Researcher: How does an antibody grip a surface where greasy helical side chains lie beside acidic groups and the polar backbone of a loop? That is the problem at this site on the globin domain of Dictyostelium discoideum flavohemoprotein A.

The target is: SLSQQSISIIKATVPVLQVHGVNITTTFYRNMFKANPQLLNIFNHSNQREGKQQNALANTVLQAAIHIDKLNELNLAPIVHKHVALGVLPEHYPIVGTNLLGAIKEVLQDAATDEILGAWGEAYGVIAQAFIDAEA

The starting antibody Fv is: VH: QVQLVQSGAEVKKPGASVKVSCKASGYTFTNNYINWMRQAPGQGLEWMGWIDPEDGETTYADKFQGRVTFTLDTSISTAYMELSRLRSDDTAVYYCARSLSAIVGAPGYWGQGTLVTVSS VL: DVVMTQSPLSLPVTLGQPASISCRSSQSLLDENKPTYLHWYLQKPGQSPQLLIYLVVIRFSGVPDRFSGSGSGTDFTLKISRVEAEDVGVYYCMQANHEPYTFGQGTKLEIK

Modelled complex:
């Protein structure tokens, strides 16, 4: 579970990230695929070139963050089922996490303090673990 | 290291204009907008507006609309604030301040201030 | 214009003791589609203001963890858990949800 400080930081920053979500996800996918071209096959975004894969990940993270204090009430089953069908493995979630935090840092510039990045890293870790547990 | 260095103190007569410069260093000048604030002696802070160095877009507080102009010289990473038709109650320290980011606009890095004294 | 009202305006504090500064806005800063742009500044004697807290709760880089912010809507609080000598100065809240952006009138913190 998340600390109250992390929950507070996430709630304060979610509206900023929602307004700029396309920039964050665009930066995320560009950097991740440049460093990890093997992931292109798994995320299959070339067949859905209207940005649908980018939006799906951003929406999942934002929905989880919006409801971070009630994460256990969020229905993750449809998203988990889609990720298993695409072949997403537990080892992929750290790569996703690293590049998501990097994208947040890049977009937020000097507003991306260690506290913000720590809070979002902790949130991502909880979310990723929930996915890993559901896939087992 | 982000630094904003302002021009020196000025003494003006009522009805004149003043132009304060704010030279930025330690970052890419066009990445973050510049706020202008002032503080009358012994008083609190007052926001005057901002300028976006990327495209020159400005916002002025209504109180100063028509008297204040923000401009840029991007070749030397410098912002300017010009206040016209000065009155004695314009006596203040004027500050420029850079936002933390383009999307979190809190003024985070402040210049040292420029005292403008308006007296007859 | 949104009026930001701080209390107290003068705050004498014994070293090592907690301090709390209130800031109230004349209009709500809560909007489901926007961040709450409520920021806190410290102006030490003879210096420019320095940012302490932004977005109600986020400490700016380099600000000690004895500073914390809280609040929502119209009521916001800055707390210092243990006042130190370098905390002396005037504290301002600022809102940037509504133009023109406005500051509170300031709270002067002094060591008694």
């Amino acid at each position: 579970s998340l600390s109250q400080q992390s929950i507070s930081i996430i709630k304060a920053t979610v509206p900023v990230l929602q307004v700029h979500g396309v920039n964050i996800t665009t930066t995320f996918y560009r950097n991740m695929f440049k460093a990890n071209p093997q992931l292109l096959n798994i995320f299959n975004h070339s067949n859905q070139r209207e940005g649908k894969q980018q939006n799906a990940l951003a929406n999942t993270v934002l929905q989880a963050a919006i409801h971070i204090d009630k994460l256990n009430e969020l229905n993750l089953a449809p998203i988990v089922h889609k990720h298993v069908a695409l072949g997403v493995l537990p080892e992929h979630y750290p790569i996703v996490g690293t590049n998501l935090l990097g994208a947040i840092k890049e977009v937020l510039q000097d507003a991306a303090t260690d506290e913000i990045l720590g809070a979002w890293g902790e949130a991502y870790g909880v979310i990723a673990q929930a996915f890993i547990d559901a896939e087992a | 290291q982000v630094q904003l260095v302002q021009s020196g103190a000025e003494v003006k007569k009522p009805g004149a204009s003043v132009k304060v410069s704010c030279k930025a260093s330690g970052y890419t000048f066009t990445n973050n907008y510049i706020n202008w604030m002032r503080q009358a002696p012994g008083q609190g802070l007052e926001w005057m507006g901002w300028i976006d160095p990327e495209d020159g877009e400005t916002t002025y507080a209504d109180k100063f609309q028509g008297r204040v102009t923000f401009t840029l010289d991007t070749s030397i990473s410098t912002a300017y604030m010009e206040l016209s038709r000065l009155r004695s109650d314009d006596t203040a320290v004027y500050y420029c301040a850079r936002s933390l980011s383009a999307i979190v606009g809190a003024p985070g890095y402040w210049g040292q201030g420029t005292l403008v004294t308006v007296s007859s | 214009d949104v009026v930001m009202t701080q209390s107290p305006l003068s705050l004498p504090v014994t070293l090592g003791q907690p301090a709390s500064i209130s800031c109230r806005s004349s209009q709500s800063l809560l909007d489901e589609n926007k961040p709450t742009y409520l920021h806190w500044y410290l102006q030490k004697p003879g210096q420019s203001p320095q940012l302490l807290i932004y977005l109600v709760v986020i400490r700016f880089s380099g600000v000690p963890d004895r500073f914390s912010g809280s609040g929502s809507g119209t009521d916001f609080t800055l707390k210092i858990s243990r006042v130190e000598a370098e905390d002396v100065g005037v504290y301002y809240c600022m809102q940037a949800n509504h133009e023109p952006y406005t500051f509170g009138q300031g709270t002067k913190l002094e060591i008694k």

Modeller: Every structure and binding outcome here comes from prediction, not measurement. Numbering is sequential along each chain. Binder residues carry VH or VL, and unprefixed residues are the target's. Each step modifies the parent, the best design so far.

Researcher: Would you expect VH N32H + VH I103V to destabilise the complex?

Modeller: No, predicted stability stays about the same, so the parent stands. Valine is one carbon smaller but still reaches target V16, H20, V107 and L108. The histidine rests against Q109, which asparagine only grazes, while VH Y109 loses its hydrogen bond to D110. Gains and losses may cancel.

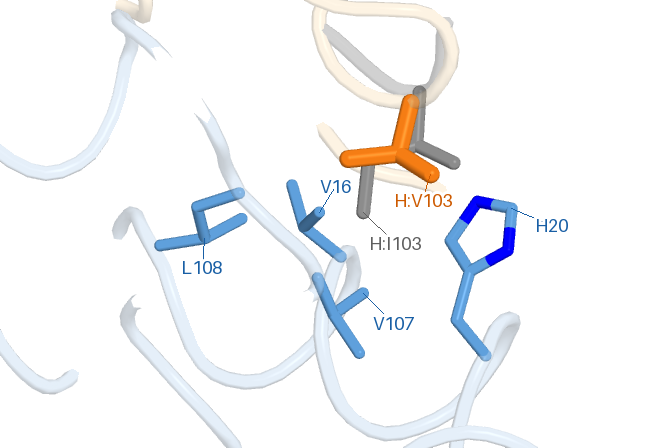
VH I103V beside target V16, H20, V107 and L108, with the old side chain gray, the new one orange and target residues blue. Only one of the repeated predictions is pictured each time, with dashes for its possible hydrogen bonds; the discussion ignores those that don't recur across predictions.

Researcher: By your best estimate, does VL R59Q + VL F60N + VL S61H strengthen, weaken or preserve binding?

Modeller: Weakens, by this estimate. In the parent, VL R59 forms a salt bridge with target E115, which neutral glutamine cannot reproduce. That is a plausible cause, but the variant has no reliable placement and three neighbours change together.

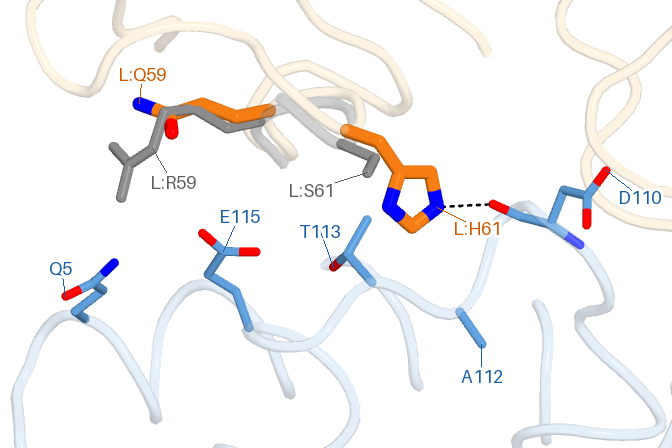
VL R59Q + VL S61H with target D110, T113 and E115.

Researcher: Does VH L100S + VH A102S + VL V57P make this a better binder?

Modeller: No, a far worse one in the prediction, with no trustworthy pose. The parent's VH L100 lies against target A111 and pairs its backbone with that of D110. Serine offers much less nonpolar surface, and proline might distort CDR-L2, but the blame cannot be divided.

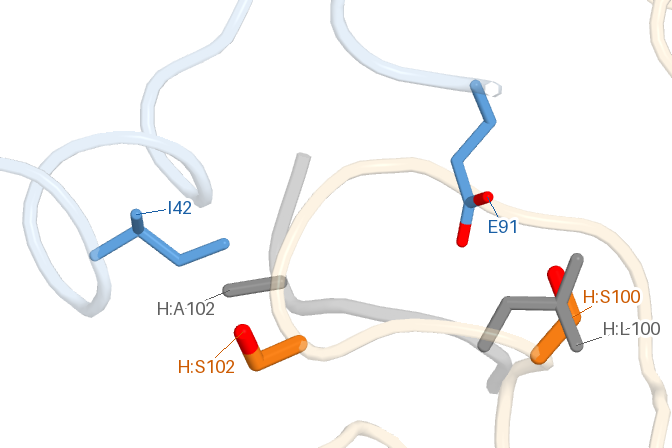
VH L100S + VH A102S with target I42 and E91, the parent overlaid on the variant's pose.

Researcher: Describe the binding consequence of VH N32Y + VL S61H.

Modeller: None, as modelled. Both original residues only brush the target. Tyrosine now meets Q109, and histidine contacts T113 and hydrogen-bonds to the D110 backbone. Possibly offsetting this, VH V104 leaves V16 and VH Y109 loses its bond to D110. Neither change is kept.

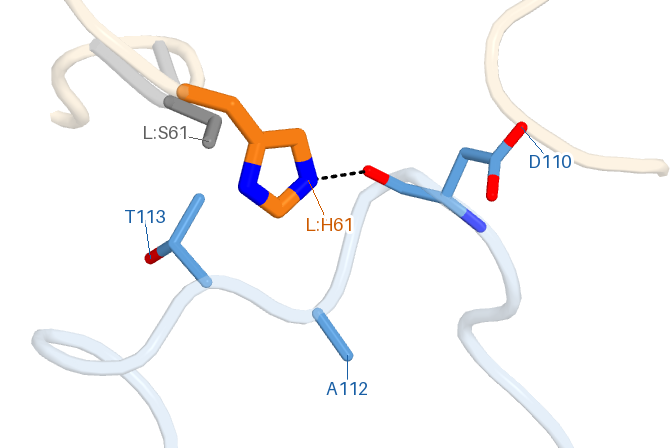
VL S61H with target D110, A112 and T113.

Researcher: Up, down, or flat: binding after VH N32S + VL P35Y?

Modeller: Sharply down, the prediction says. VL P35 normally nestles against target P15 and V16. Replacing a compact, rigid proline with tyrosine could crowd that helix or reshape CDR-L1, though the new pose is too uncertain to tell.

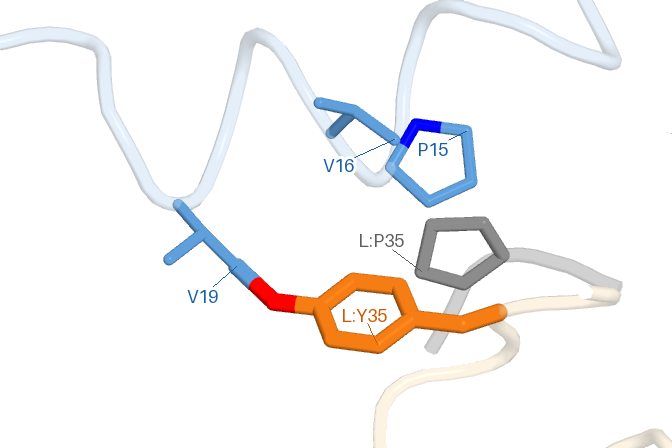
VL P35Y with target P15, V16 and V19.

Researcher: What happens to binding with VH N32Y + VH V104E + VL P35A?

Modeller: It is predicted to deteriorate. VH V104 covers target V16 and A111, whereas glutamate finds no steady partner, perhaps because charge suits that nonpolar patch poorly. Alanine keeps P15 but drops V16. Despite new contacts, including a tyrosine hydrogen bond to Q109, VH L100 and VH S101 lose their original bonds to the target backbone.

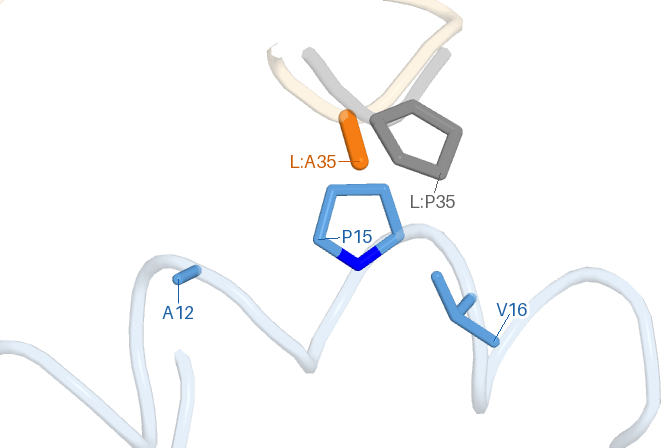
VL P35A with target A12, P15 and V16.

Researcher: Would you expect VH A102S + VH I103V + VL Y37L to destabilise the complex?

Modeller: No, the modelled complex is stabilised, and this becomes the parent. The contacts do not explain why. Serine keeps alanine's backbone hydrogen bond to target Q109, valine keeps isoleucine's partners, and VL position 37 has no steady target contact before or after.

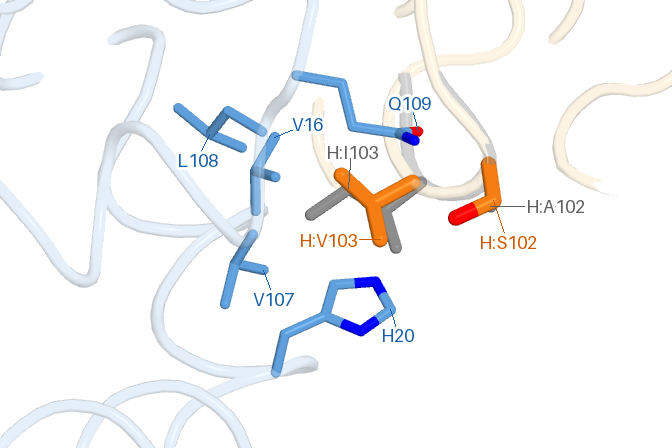
VH A102S + VH I103V with target V16, H20, V107, L108 and Q109.

Researcher: Could you estimate whether VH V103I + VL N33G strengthens, weakens or preserves binding?

Modeller: Preserves it, by this estimate, and the parent stays. Isoleucine covers the same target patch as valine, again suggesting that either branched side chain fits. Glycine, like the asparagine it replaces, only skims the helix around V19.

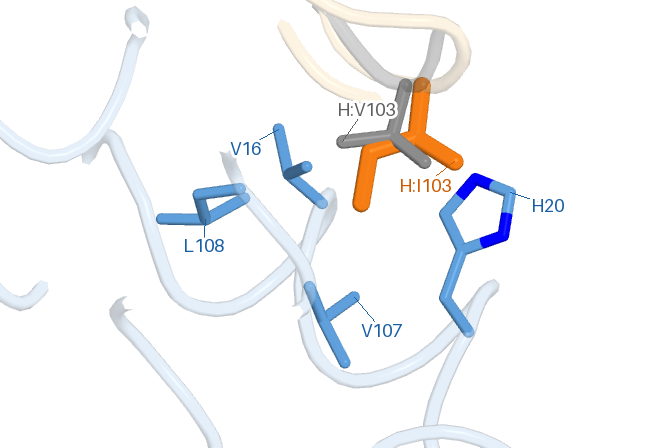
VH V103I with target V16, H20, V107 and L108.

Researcher: Does VH L100W + VL S61Y make this a better binder?

Modeller: No, it is predicted to be far worse, with no dependable pose. Tryptophan may be too bulky to sit against target A111 while preserving the backbone bond to D110. The tyrosine also adds bulk, near T113, so either could be responsible.

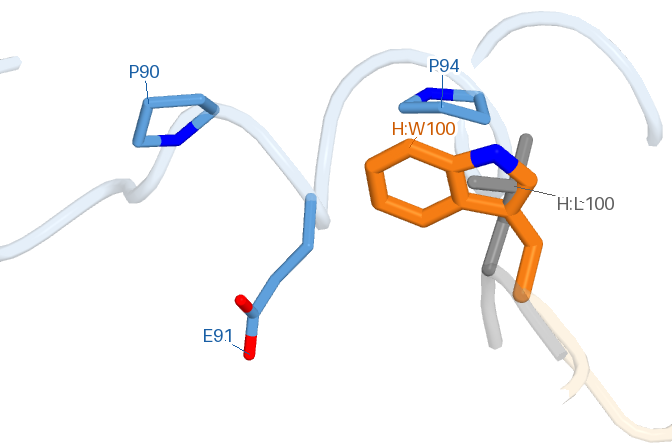
VH L100W with target P90, E91 and P94, the parent overlaid on the variant's pose.

Researcher: What is the binding consequence of VH L100R + VH S101A?

Modeller: Decline, predicted to be large, and the placement becomes uncertain. Arginine brings charge where leucine meets target A111. Alanine removes the hydroxyl of VH S101, which hydrogen-bonds to the L108 backbone in the parent. Both plausibly loosen the hold on this stretch.

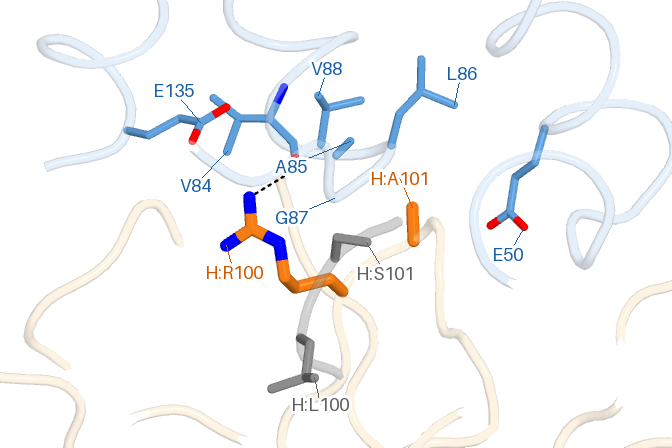
VH L100R + VH S101A with target E50, V84 to V88 and E135, the parent overlaid on the variant's pose.

Researcher: Up, down, or flat after VH V104M + VH G105A?

Modeller: Slightly up, as computed, and both changes carry forward. Methionine keeps valine's contacts with target V16 and A111, consistent with a nonpolar preference there. Alanine, like glycine, makes no steady contact. Some packing against Q109 and V107 disappears elsewhere, so the contacts leave the gain unexplained.

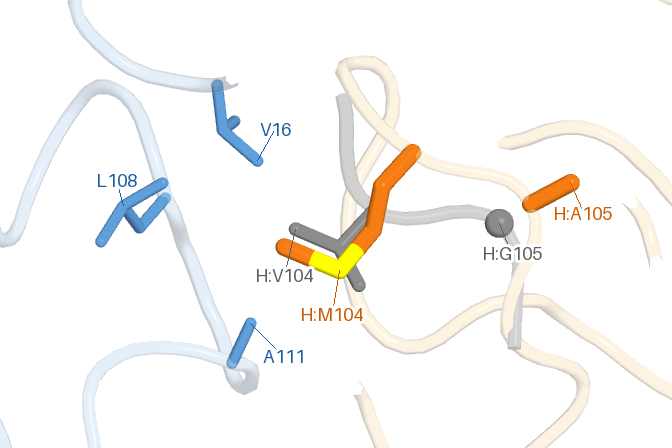
VH V104M + VH G105A with target V16, L108 and A111.

Researcher: What happens when the binder carries VH N32H + VL D31E?

Modeller: Predicted binding stays level, so the parent is unchanged. In this parent VH N32 hydrogen-bonds to target Q109, and histidine trades that bond for packing. Neither acidic residue at VL position 31 steadily touches the target.

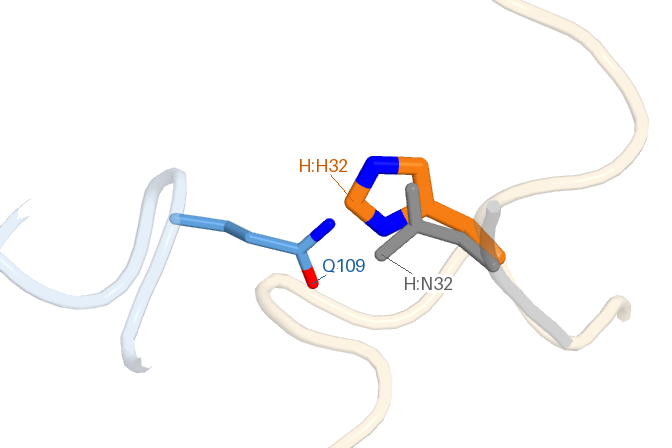
VH N32H with target Q109.

Researcher: Would you expect VH N32H + VH A106V to destabilise the complex?

Modeller: No, slight stabilisation is predicted, making this the parent. Histidine makes the same trade at target Q109, and VH M104 loses contact with A111. VH position 106 has no steady target contact either way. Valine might help shape CDR-H3, but the contacts offer no clear cause.

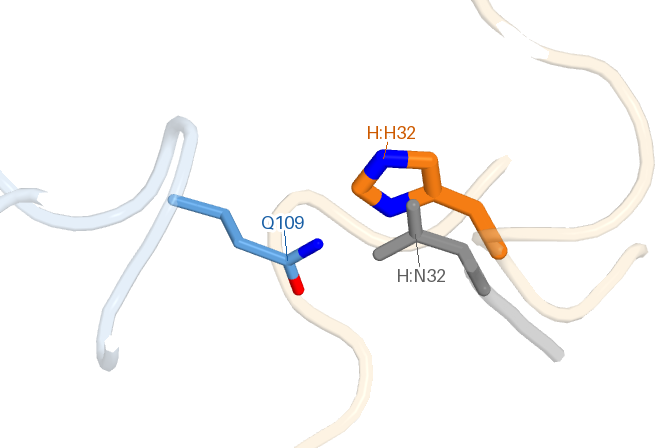
VH N32H beside target Q109.

Researcher: What is your best estimate for VH V103Q + VL F60K + VL S61H: strengthens, weakens or preserves binding?

Modeller: Weakens greatly, by this estimate, leaving no convincing pose. VH V103 sits against target V16 and H20, where a polar amide may be costly to bury. The two VL residues make only glancing contact in the parent, but their changes could contribute too.

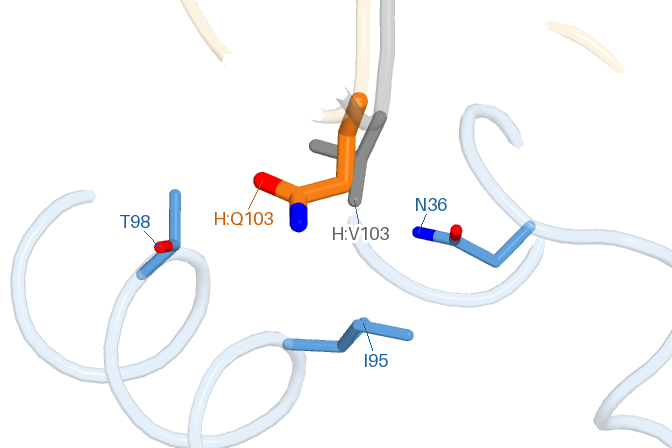
VH V103Q with target N36, I95 and T98, the parent overlaid on the variant's pose.

Researcher: Does VH N31Q + VL V57H + VL R59N make a better binder?

Modeller: No, a far worse one, as modelled. VL R59 holds target E115 through a salt bridge, packing and a backbone hydrogen bond, and asparagine keeps none of these. VL I58 also loses I9. The other changed positions remain marginal contacts, so the lost charge pair is a likely contributor.

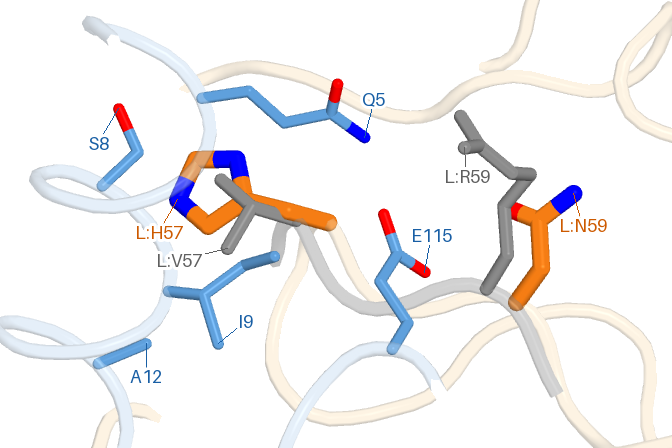
VL V57H + VL R59N with target S8, I9, A12 and E115.

Researcher: Give me a verdict on the binding consequence of VH S102N + VL I58M + VL S61T.

Modeller: Decline, in the prediction. Asparagine keeps the backbone bond to target Q109 but loses the additional hydrogen bond that serine makes in this parent. Methionine still meets I9 and I116, and threonine only grazes T113. Elsewhere VH V103 leaves V16 and VL R59 loses its backbone bond to E115, suggesting a broadly poorer fit.

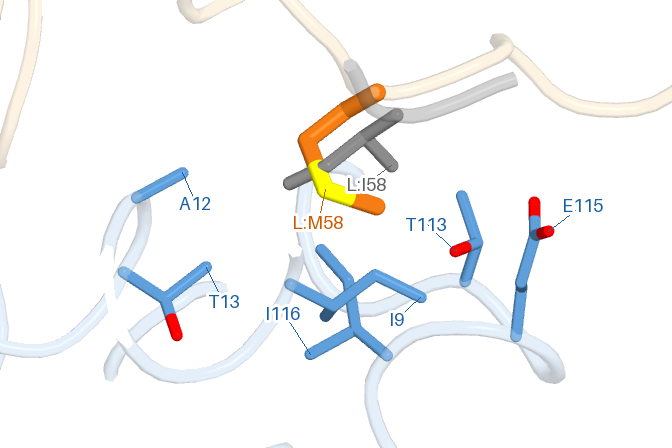
VL I58M with target I9, A12, T13 and I116.

Researcher: Up, down, or flat after VL D31E alone?

Modeller: Slightly up, by prediction, and it joins the parent. Glutamate keeps the charge and adds one carbon. Neither residue has a steady target contact, so the gain is unexplained, and the earlier step pairing it with VH N32H shows no benefit.

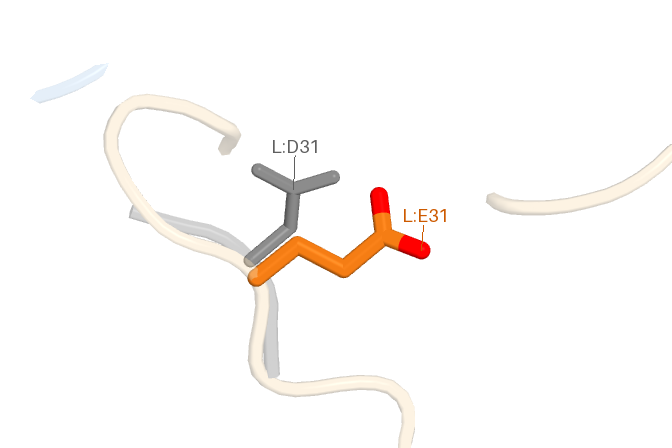
VL D31E, with no target residue close enough to draw.

Researcher: What happens to binding with VL I58L + VL R59N?

Modeller: It is expected to deteriorate. Leucine retains target I9 and I116, but asparagine gives up the salt bridge and backbone bond to E115. VL D65 now lies close to E115, so repulsion between acids may replace an attraction.

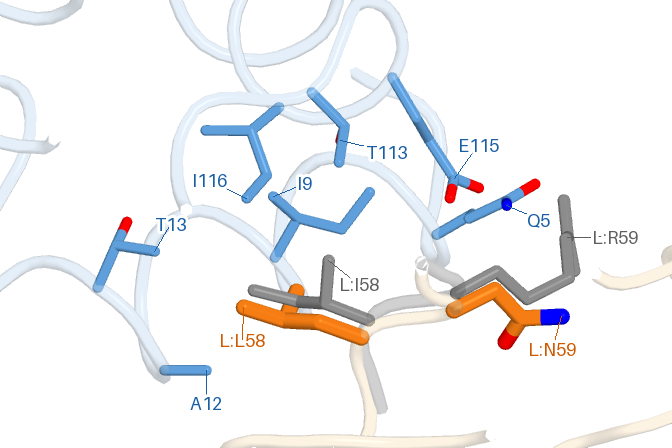
VL I58L + VL R59N with target I9, T113, E115 and I116.

Researcher: Would you expect VH V103M + VL N33F to destabilise the complex?

Modeller: Yes, severely, according to the prediction. Valine contacts target V16, H20 and L108, whereas methionine keeps only H20 and adds V107. Phenylalanine, like asparagine, just brushes P15 and V19. Shape may therefore matter alongside greasiness at VH position 103, though this step does not isolate it.

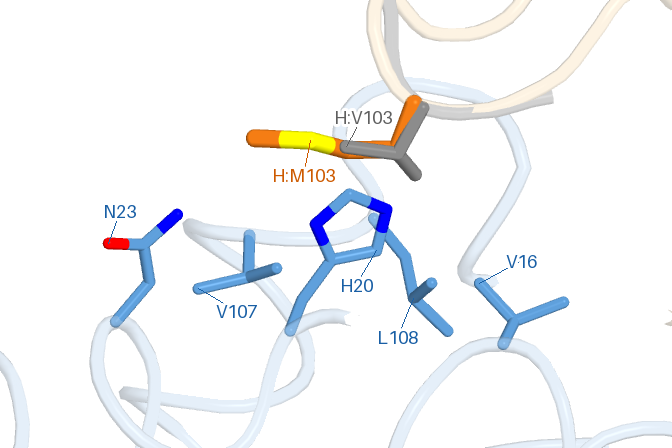
VH V103M with target V16, H20, V107 and L108.

Researcher: Which design comes out best overall?

Modeller: The one carrying VH N32H + VH A102S + VH I103V + VH V104M + VH G105A + VH A106V + VL D31E + VL Y37L. It is predicted to bind far better than the start, with moderate confidence in its interface.

Its sequence is: VH: QVQLVQSGAEVKKPGASVKVSCKASGYTFTNHYINWMRQAPGQGLEWMGWIDPEDGETTYADKFQGRVTFTLDTSISTAYMELSRLRSDDTAVYYCARSLSSVMAVPGYWGQGTLVTVSS VL: DVVMTQSPLSLPVTLGQPASISCRSSQSLLEENKPTLLHWYLQKPGQSPQLLIYLVVIRFSGVPDRFSGSGSGTDFTLKISRVEAEDVGVYYCMQANHEPYTFGQGTKLEIK

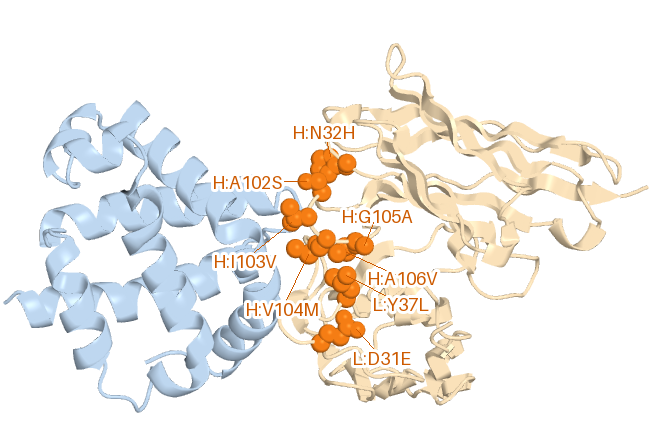
The final complex, with the target pale blue, the binder pale orange and side chains that differ from the start as orange spheres.

Researcher: What does this target want from a binder?

Modeller: The predictions favour a CDR-H3 that follows the target from L108 to A111. VH R98 pairs its charge with D110, VH Y109 and the backbone of VH L100 hydrogen-bond to that same residue, and the small VH S101 and VH S102 bond to L108 and Q109 respectively. Nearby, VH position 32 appears more tolerant.

Against the helices they favour nonpolar side chains: valine or isoleucine at VH 103, valine or methionine at VH 104, compact VL P35 on P15 and V16, and VL I58 on I9 and I116. VL Y54 adds a hydrogen bond to the A111 backbone, and VL R59 supplies a positive partner for E115.

The cautions are inferences, since the unfavourable changes all come in groups. The predictions argue against replacing VH L100, removing the charge of VL R59, putting bulk at VL 35, using long unbranched side chains at VH 103, or placing an acid at VH 104.